The target was a DUF4352 domain-containing protein from Carnobacterium, possibly a single domain of it: MKKYLWLLILCLVLVSTGCSSNNKKDDTGESRKTDHFSIEVEKVVSEPALKDDQLITLTFNVANSGKTDFAIGASDFYLKDSQDNKYKINGNHPNFGDDVKKGTSLKGEGFYQLPENETAFTVVYQPFKTVEAEWFIVLPKK

The starting binder was a nanobody, numbered here sequentially along its chain: DVQLQESGGGLVQAGGSLRLSCAASGSGSGISGIGWWRQAPGKEREFVARIYLGKVIDLADSVKGRFTISIDSAENTLALQMNRLKPEDTAVYYCFAMRRREYWGQGTQVTVSS

Here is the predicted structure of the unmutated complex.
């Protein structure tokens, strides 16, 4: 009885190890440290849109770990496809934007539009001339 | 809530100048990330110029040396001085500000004829 239970546990461990080795990792849920903020892309939702596009909704968690109050909003991010095409905010939606006092945080949503055939993209945080953070996002399979 | 109203758009010949103004109402304090974006027909809205915390100024590469962003404290308005205008600058120009949400004005048309 104990011998085949041990073998089943070992098989589950091997399957888990094997699964981690072959696919590009999705950065959803990962945080990046920037000049003023620690930023997490917490959630990604895709919905159909007009003209063979999709609407991407990103949920950001933003913590001000810096030394000064500073502003951030959805317009400070853009999406980039594998051909380096840039996709900025969809201005027809209620994109987040506010000050974040030092030592505080906020949660906000940004809205972006991509061609429907895109299954992965990079989220880029660039409030000024320098890119400060990137996340590679893989959409769930349809 | 914040309401933004642009003015100063119009038709101008290439090489000319225009000055856009943006007035904010509904909240005088706590507004940040104020600036200008533009959208040409058939194109995505693009960044033009922005002021953070009243001092940090950024400009799109395409307008550097030609456009100046400022706060006019006497008029309590955001201004965009546009010099040496090109046909490529033809767009609807939107004033932009933040207070929990990004707020956009209705836009003012700038048309630069060749």
């Amino acid at each position: 009885m104990k011998k085949y239970l041990w073998l089943l546990i070992l098989c589950l461990v091997l399957v888990s190890t094997g699964c981690s080795s072959n696919n590009k990792k999705d950065d959803t849920g990962e945080s990046r440290k920037t000049d003023h903020f620690s930023i997490e892309v917490e959630k990604v939702v895709s919905e159909p849109a007009l003209k063979d596009d999709q609407l991407i909704t990103l949920t950001f968690n933003v913590a001000n770990s810096g030394k000064t109050d500073f502003a951030i909003g959805a317009s400070d991010f853009y999406l980039k496809d594998s051909q380096d095409n840039k996709y900025k905010i969809n201005g027809n939606h209620p994109n987040f934007g506010d000050d974040v006092k030092k030592g505080t945080s906020l949660k906000g949503e940004g809205f972006y539009q991509l061609p429907e055939n895109e299954t992965a993209f990079t989220v880029v945080y660039q409030p000024f001339k320098t890119v400060e953070a990137e996340w590679f996002i893989v959409l769930p399979k349809k | 809530d914040v309401q933004l109203q642009e003015s100063g758009g119009g038709l101008v010949q290439a090489g000319g100048s225009l000055r856009l103004s943006c007035a904010a109402s509904g909240s005088g304090s706590g507004i940040s990330g104020i600036g200008w974006w533009r959208q040409a027909p058939g194109k995505e809205r693009e960044f033009v110029a922005r002021i953070y915390l009243g001092k940090v100024i950024d400009l799109a590469d395409s307008v550097k040396g030609r456009f100046t962003i400022s706060i006019d404290s006497a008029e309590n308005t955001l201004a965009l001085q546009m010099n040496r205008l090109k046909p490529e600058d033809t767009a609807v120009y939107y004033c932009f500000a933040m207070r929990r949400r990004e707020y956009w004005g209705q836009g003012t048309q700038v048309t630069v004829s060749s």

The site spanned the target's Asp69 to Asp76, much of Lys86 to Asp99, and Pro127 to Lys129. The nanobody's CDR2 covered an aromatic patch formed by target Phe70 and Phe128, with its Arg50 and Tyr52 bonding to nearby target Asp76. CDR3 ran along the target segment from Pro94 to Asp98, making backbone hydrogen bonds, while CDR1 reached target Asp99. Two framework tryptophans of the nanobody, Trp37 and Trp104, rested on target Ser75 and Ile89, respectively.

All structures and binding effects described here were computed, and none was measured. Each trial mutated the current lead, initially the starting nanobody, and was compared with it.

Trial 1 put tyrosine in place of Arg50 and lysine in place of Leu53, both in CDR2, and predicted affinity fell. Arg50 had formed a salt bridge with target Asp76 and a hydrogen bond to the backbone of target Pro127. Tyrosine kept neither and lay against target Phe128, which lost its contact with the nanobody's Asp58. Lys53 exchanged leucine's packing on target Phe70 for a salt bridge with target Asp69. The new ion pair apparently did not repay these losses, though either mutation could have been responsible.

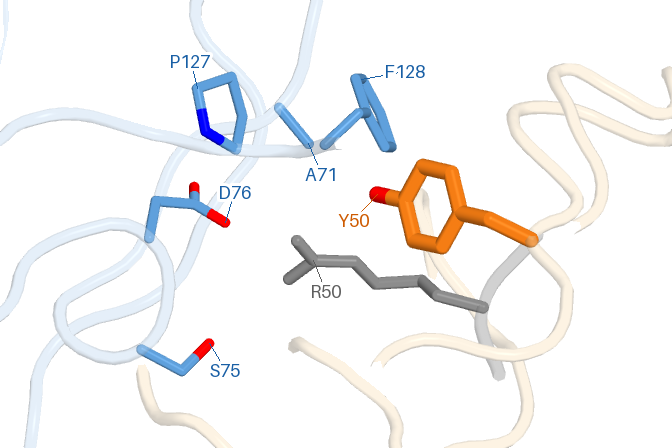
Tyrosine in place of Arg50 near target Asp76, Pro127 and Phe128, with the old side chain gray, the new one orange and target residues blue. The close-ups each come from a single predicted structure, whose polar contacts are dashed; some don't hold up in repeat predictions, and the text doesn't count them.

Trial 2 introduced phenylalanine in place of Tyr52 in CDR2 and tyrosine in place of Arg99 in CDR3. The pair was predicted to be harmless but brought no gain. Without the hydroxyl, residue 52 lost its hydrogen bond to target Asp76, along with its contact with Phe128, yet the ring stayed on target Phe70 and Ala71. Residue 99 only grazed target Gly97 and Asp98, before and after. Elsewhere, framework Asp61 came into contact with target Lys129.

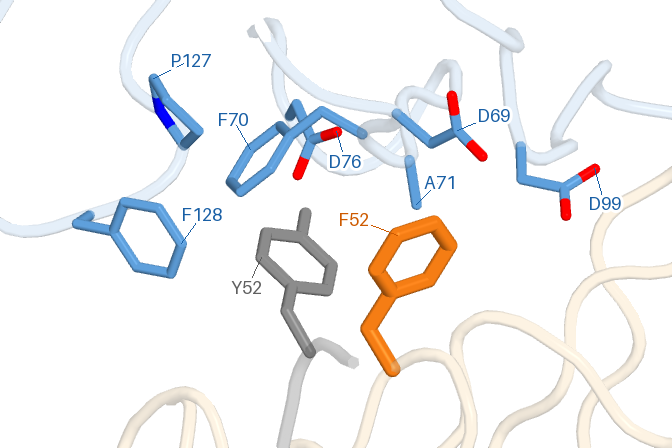
Phenylalanine in place of Tyr52, with target Phe70, Ala71, Asp76 and Phe128.

In trial 3, serine in place of Gly30 in CDR1 accompanied phenylalanine in place of Tyr52, and predicted affinity stayed about level. Gly30 had just brushed target Asp99, and serine made no lasting contact. Phe52 again held on to target Phe70 and Ala71 alone. Two neutral results with different partners suggested that the hydroxyl at position 52 was dispensable.

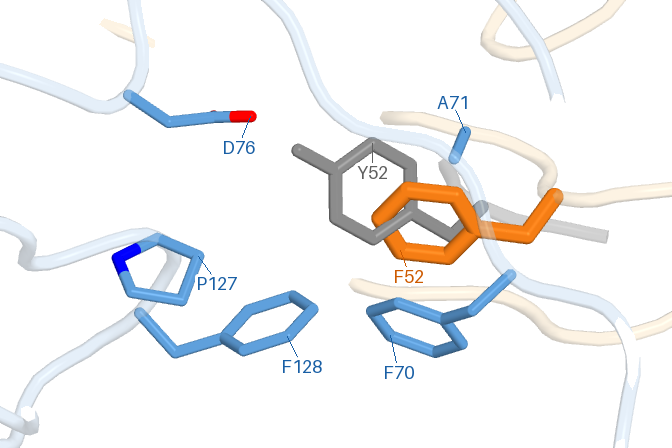
Phenylalanine in place of Tyr52, beside target Phe70, Ala71, Asp76, Pro127 and Phe128.

Trial 4 placed phenylalanine in place of Asp58 in CDR2 and serine in place of Glu102 in CDR3. The modelled interaction became much weaker. Asp58 had rested on target Phe128. Glu102 had reached across target Gly73, Ala74, Ser75, Asn95 and Phe96, hydrogen-bonding to the backbones of Ala74, Ser75 and Asn95 and to the Ser75 side chain. Serine is short and uncharged and may have been a poor substitute, but the variant could not be positioned reliably, so its contacts were unknown.

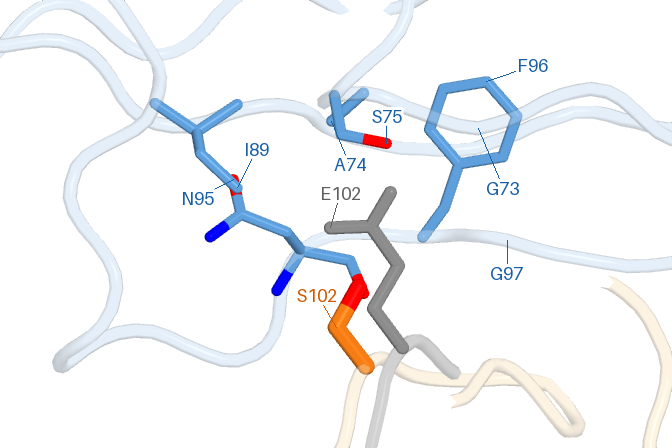
Serine in place of Glu102, near target Gly73, Ala74, Ser75 and Asn95.

Trial 5 combined serine in place of Gly30 with alanine in place of Met98 in CDR3, a pair expected to reduce affinity sharply. No dependable binding arrangement emerged. Methionine's long, flexible side chain had lain against target Ile72, Gly97 and Asp98, filling space that a methyl group cannot. Since Ser30 had been tolerated in trial 3, the loss of this packing was the likelier cause.

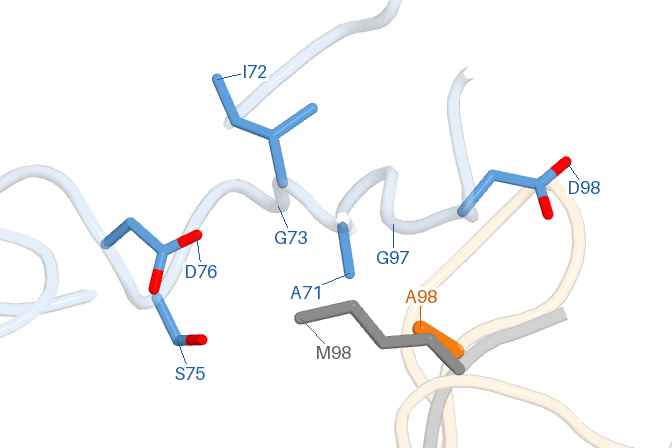
Alanine in place of Met98, with target Ile72, Gly97 and Asp98.

With methionine in place of Tyr52 and aspartate in place of Glu102, trial 6 was predicted to be very harmful. The model of the complex was too uncertain to yield contacts. Methionine removed the flat ring that had sat among target Phe70, Ala71 and Phe128, while aspartate kept the charge at position 102 but shortened its reach toward target Ala74 and Ser75. This trial alone could not separate the two effects.

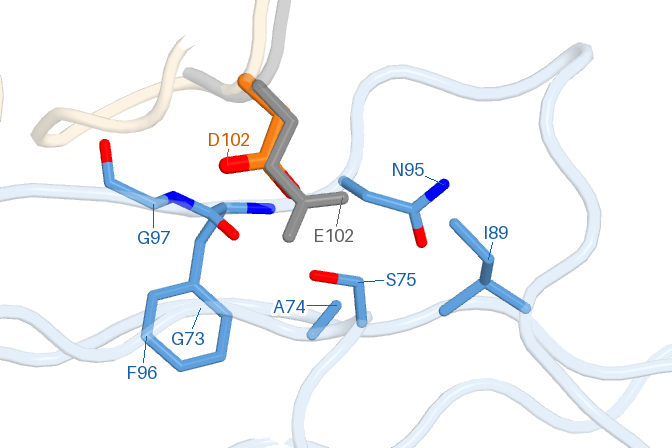
Aspartate in place of Glu102, with the variant superimposed on the earlier design's pose near target Ala74, Ser75 and Asn95.

Trial 7 had isoleucine in place of Gly30 and lysine in place of Arg101 in CDR3, and the modelled interaction weakened. Arg101 had packed against target Pro94 and shared a backbone hydrogen bond with target Gly97. Lysine preserves the charge but lacks arginine's flat guanidinium group, and isoleucine restricts a loop more than glycine does. Either might have mattered, but with the binding geometry unresolved, both explanations remained tentative.

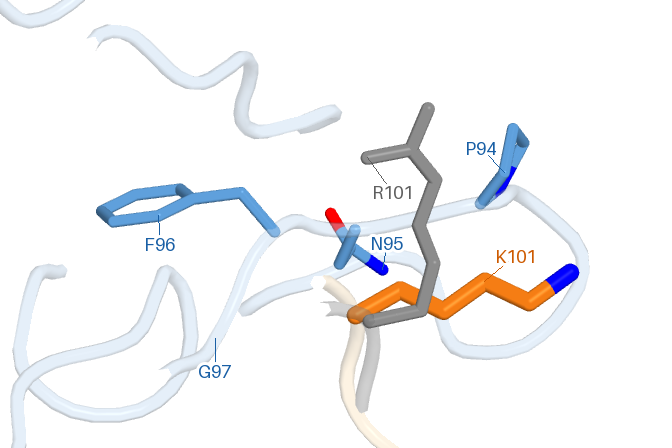
Lysine in place of Arg101, beside target Pro94 through Gly97.

Trial 8 made two CDR3 mutations, valine in place of the nanobody's Phe96 and histidine in place of Arg100. Predicted affinity fell steeply, and the variant found no convincing placement. The phenylalanine had only skimmed target Ser75, and Arg100 had hydrogen-bonded to target Gly97 and Asp98 through its backbone. These contacts did not explain so large a loss; a change in loop shape was one possibility.

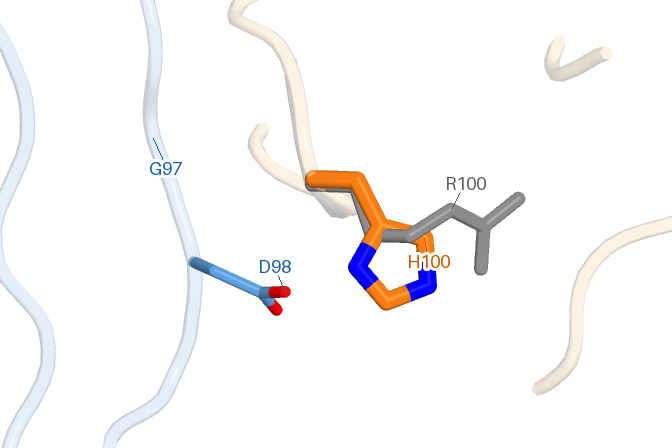
Histidine in place of Arg100, next to target Gly97 and Asp98.

Trial 9 set tyrosine in place of Ser32 in CDR1 and tryptophan in place of Glu102. This was expected to reduce affinity greatly. Ser32 had hydrogen-bonded to target Asp99, and Glu102 had fitted closely against target Gly73 to Ser75. Large rings may have crowded either spot, although no trustworthy complex was obtained to show it.

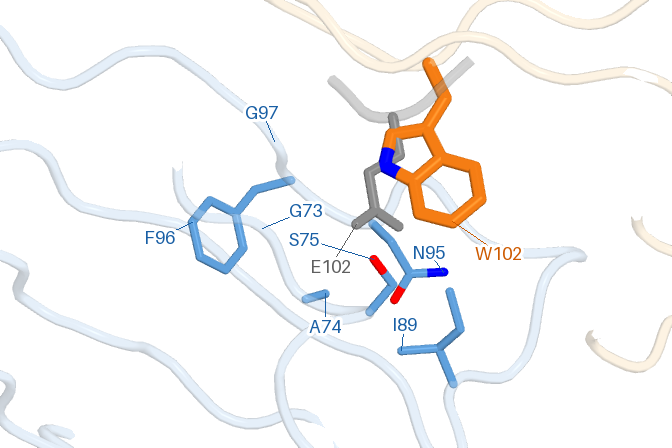
Tryptophan in place of Glu102, with target Gly73, Ala74, Ser75, Asn95 and Phe96.

Trial 10 brought alanine in place of Ser32 and lysine in place of Arg99, and predicted affinity rose. Ala32 gave up the hydrogen bond to target Asp99 and instead nestled against target Asp98 and Asp99. Lys99, like the arginine, hardly met target Gly97 and Asp98. The visible change was at position 32, where a close fit may have counted for more than a hydrogen bond that water could also supply, but neither mutation was tested alone. Both were carried forward in the current lead.

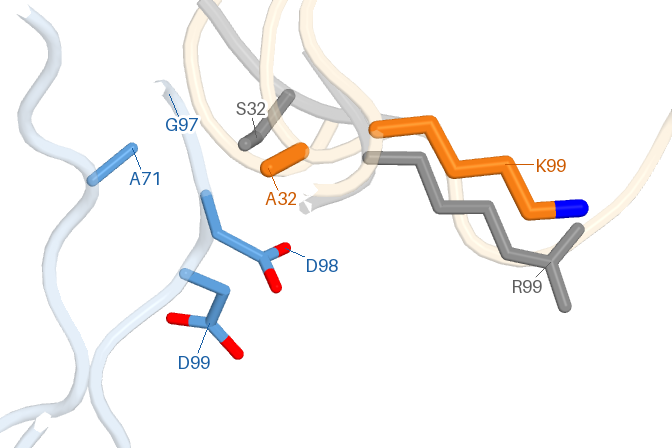
Alanine in place of Ser32 and lysine in place of Arg99, near target Gly97, Asp98 and Asp99.

In trial 11, phenylalanine in place of Tyr52 was joined by arginine in place of Glu102. The modelled interaction grew far weaker, and the nanobody's position became uncertain. Phe52 had twice been tolerated, so suspicion fell on Arg102. It put a long, positive hydrogen-bond donor where a carboxylate had accepted bonds from target Ala74 and Ser75.

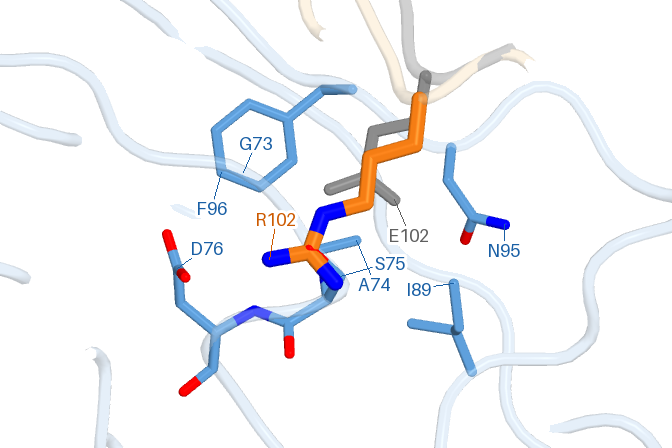
Arginine in place of Glu102, with the variant overlaid on the earlier design's pose beside target Ala74, Ser75 and Asn95.

Trial 12 used valine in place of Asp58 and glutamate in place of Arg101, which was predicted to be strongly harmful. The original residues had lain against target Phe128 and Pro94, respectively, and the new contacts could not be established. Reversing the charge at position 101 may have been unfavorable on a face that includes target Asp98 and Asp99, but Val58 could also have contributed.

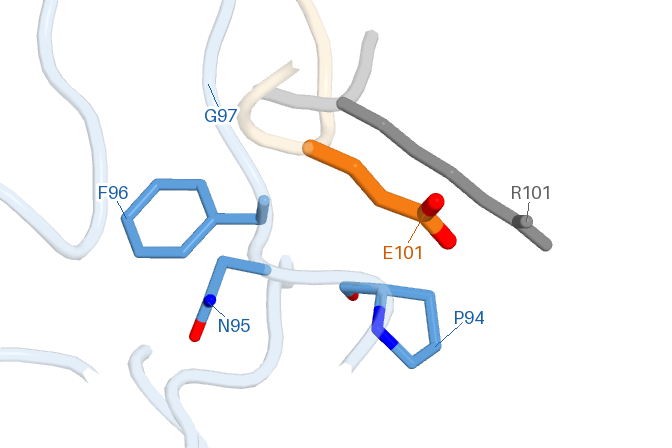
Glutamate in place of Arg101, with the variant aligned to the earlier design's pose near target Pro94 and Gly97.

Trial 13 paired leucine in place of Ser29 in CDR1 with alanine in place of Met98. Predicted affinity dropped a long way, leaving no credible model of the complex. Ser29 had made no persistent contact, whereas Met98 had covered target Ile72 and Gly97. This echoed trial 5 and strengthened the inference that the methionine was an anchor.

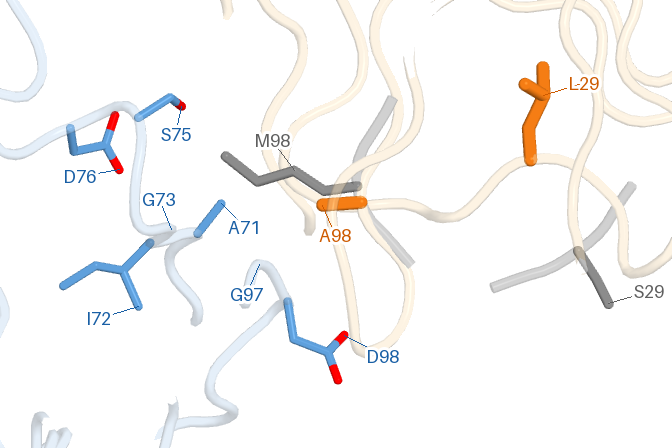
Alanine in place of Met98 and leucine in place of Ser29, with target Ile72, Gly97 and Asp98.

Trial 14 put glycine in place of Arg100 and aspartate in place of Glu102, a pair expected to enhance affinity. Gly100 retained the backbone hydrogen bond to target Gly97, which needs no side chain. Asp102 let go of target Gly73 to Ser75 and Phe96 and concentrated on target Asn95, keeping the backbone pairing and adding hydrogen bonds to that residue's backbone and side chain. Framework Trp37 also gained contact with target Lys88.

Glycine's flexibility may have let CDR3 settle around the shorter acid. Aspartate had also appeared in trial 6, so the loss there probably reflected Met52 or the different CDR3 context. Both mutations passed into the current lead.

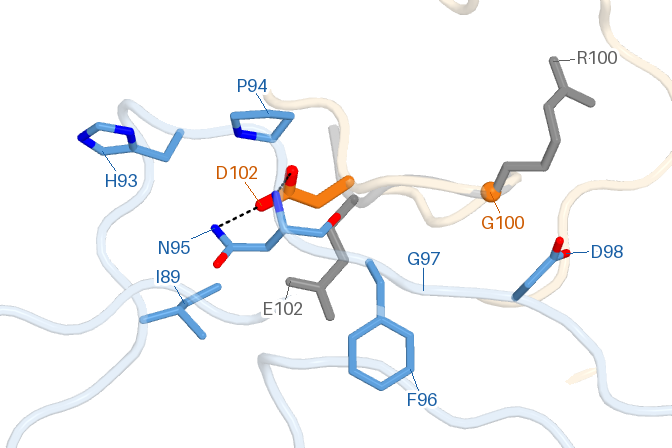
Aspartate in place of Glu102 and glycine in place of Arg100, along target Pro94, Asn95, Phe96 and Gly97.

Trial 15 combined alanine in place of Met98 with leucine in place of Asp102, and was predicted to be severely harmful. No reliable bound arrangement was found. Alanine removed the side chain that had covered target Ile72 and Gly97, and leucine lacked the carboxylate that had bonded to target Asn95. Ala98 had now accompanied a large predicted loss with every partner tried.

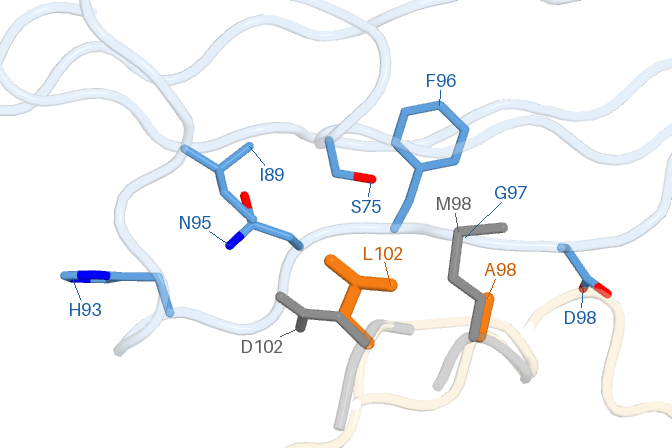
Leucine in place of Asp102 and alanine in place of Met98, near target Asn95, Phe96 and Gly97.

Trial 16 had isoleucine in place of Val56 in CDR2 and leucine in place of Asp102, and the modelled interaction became weaker. Residue 56 switched from target Phe128 to Phe70. Leu102 kept the backbone pairing with target Asn95 and packed against target Ser75, Asn95 and Phe96, but lost aspartate's additional hydrogen bonds. The nanobody's Trp37 also parted from target Lys88. Nonpolar packing seemed a poor exchange for those bonds, though Ile56 may have shared the blame.

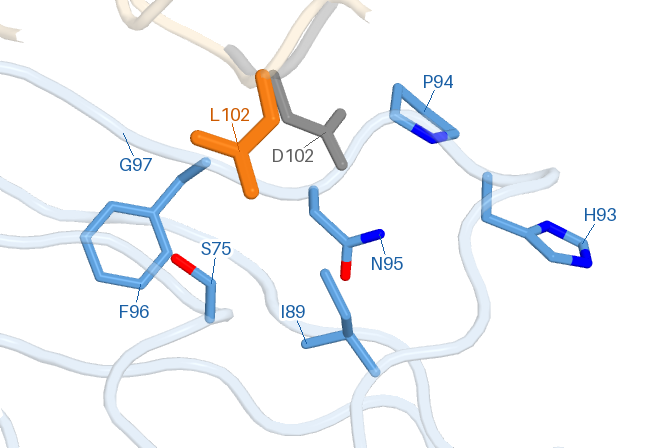
Leucine in place of Asp102, among target Ser75, Asn95 and Phe96.

The best design overall came from trial 14: DVQLQESGGGLVQAGGSLRLSCAASGSGSGIAGIGWWRQAPGKEREFVARIYLGKVIDLADSVKGRFTISIDSAENTLALQMNRLKPEDTAVYYCFAMKGRDYWGQGTQVTVSS

It carried alanine in place of Ser32, lysine in place of Arg99, glycine in place of Arg100 and aspartate in place of Glu102. Its predicted binding was far stronger than that of the starting nanobody, and its interface was modelled with confidence, including a salt bridge between framework Asp61 and target Lys129.

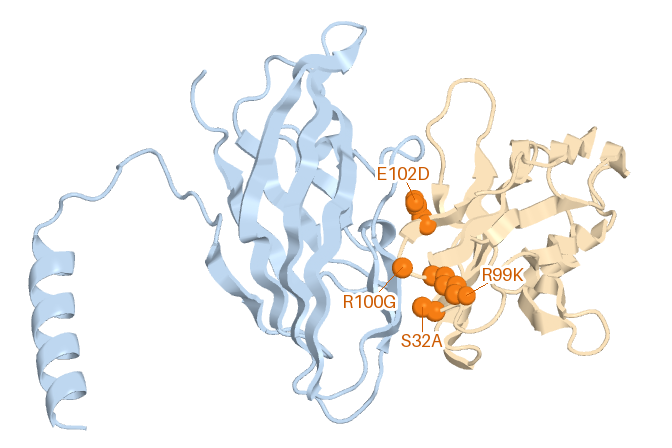
The whole final complex, with the target pale blue, the nanobody pale orange and side chains that differ from the start as orange spheres.

For this target, the predictions favored a CDR3 that paired its backbone with target Asn95 and Gly97. Within that loop they favored methionine at 98 against target Ile72, arginine at 101 against target Pro94, and an acid at 102, best as aspartate alongside glycine at 100. In CDR2 they favored arginine at 50 for target Asp76, an aromatic ring at 52, and Leu53, Val56 and Asp58 over the target's Phe70 and Phe128 patch. A small residue at 32 suited target Asp98 and Asp99, while position 99 of the nanobody was permissive. The predictions argued most consistently against trimming Met98 to alanine or giving up the acid at 102, and more tentatively against bulk at 32, loss of the ring at 52 or replacing Arg101. Because every mutation was tested in a pair, these preferences remained inferences.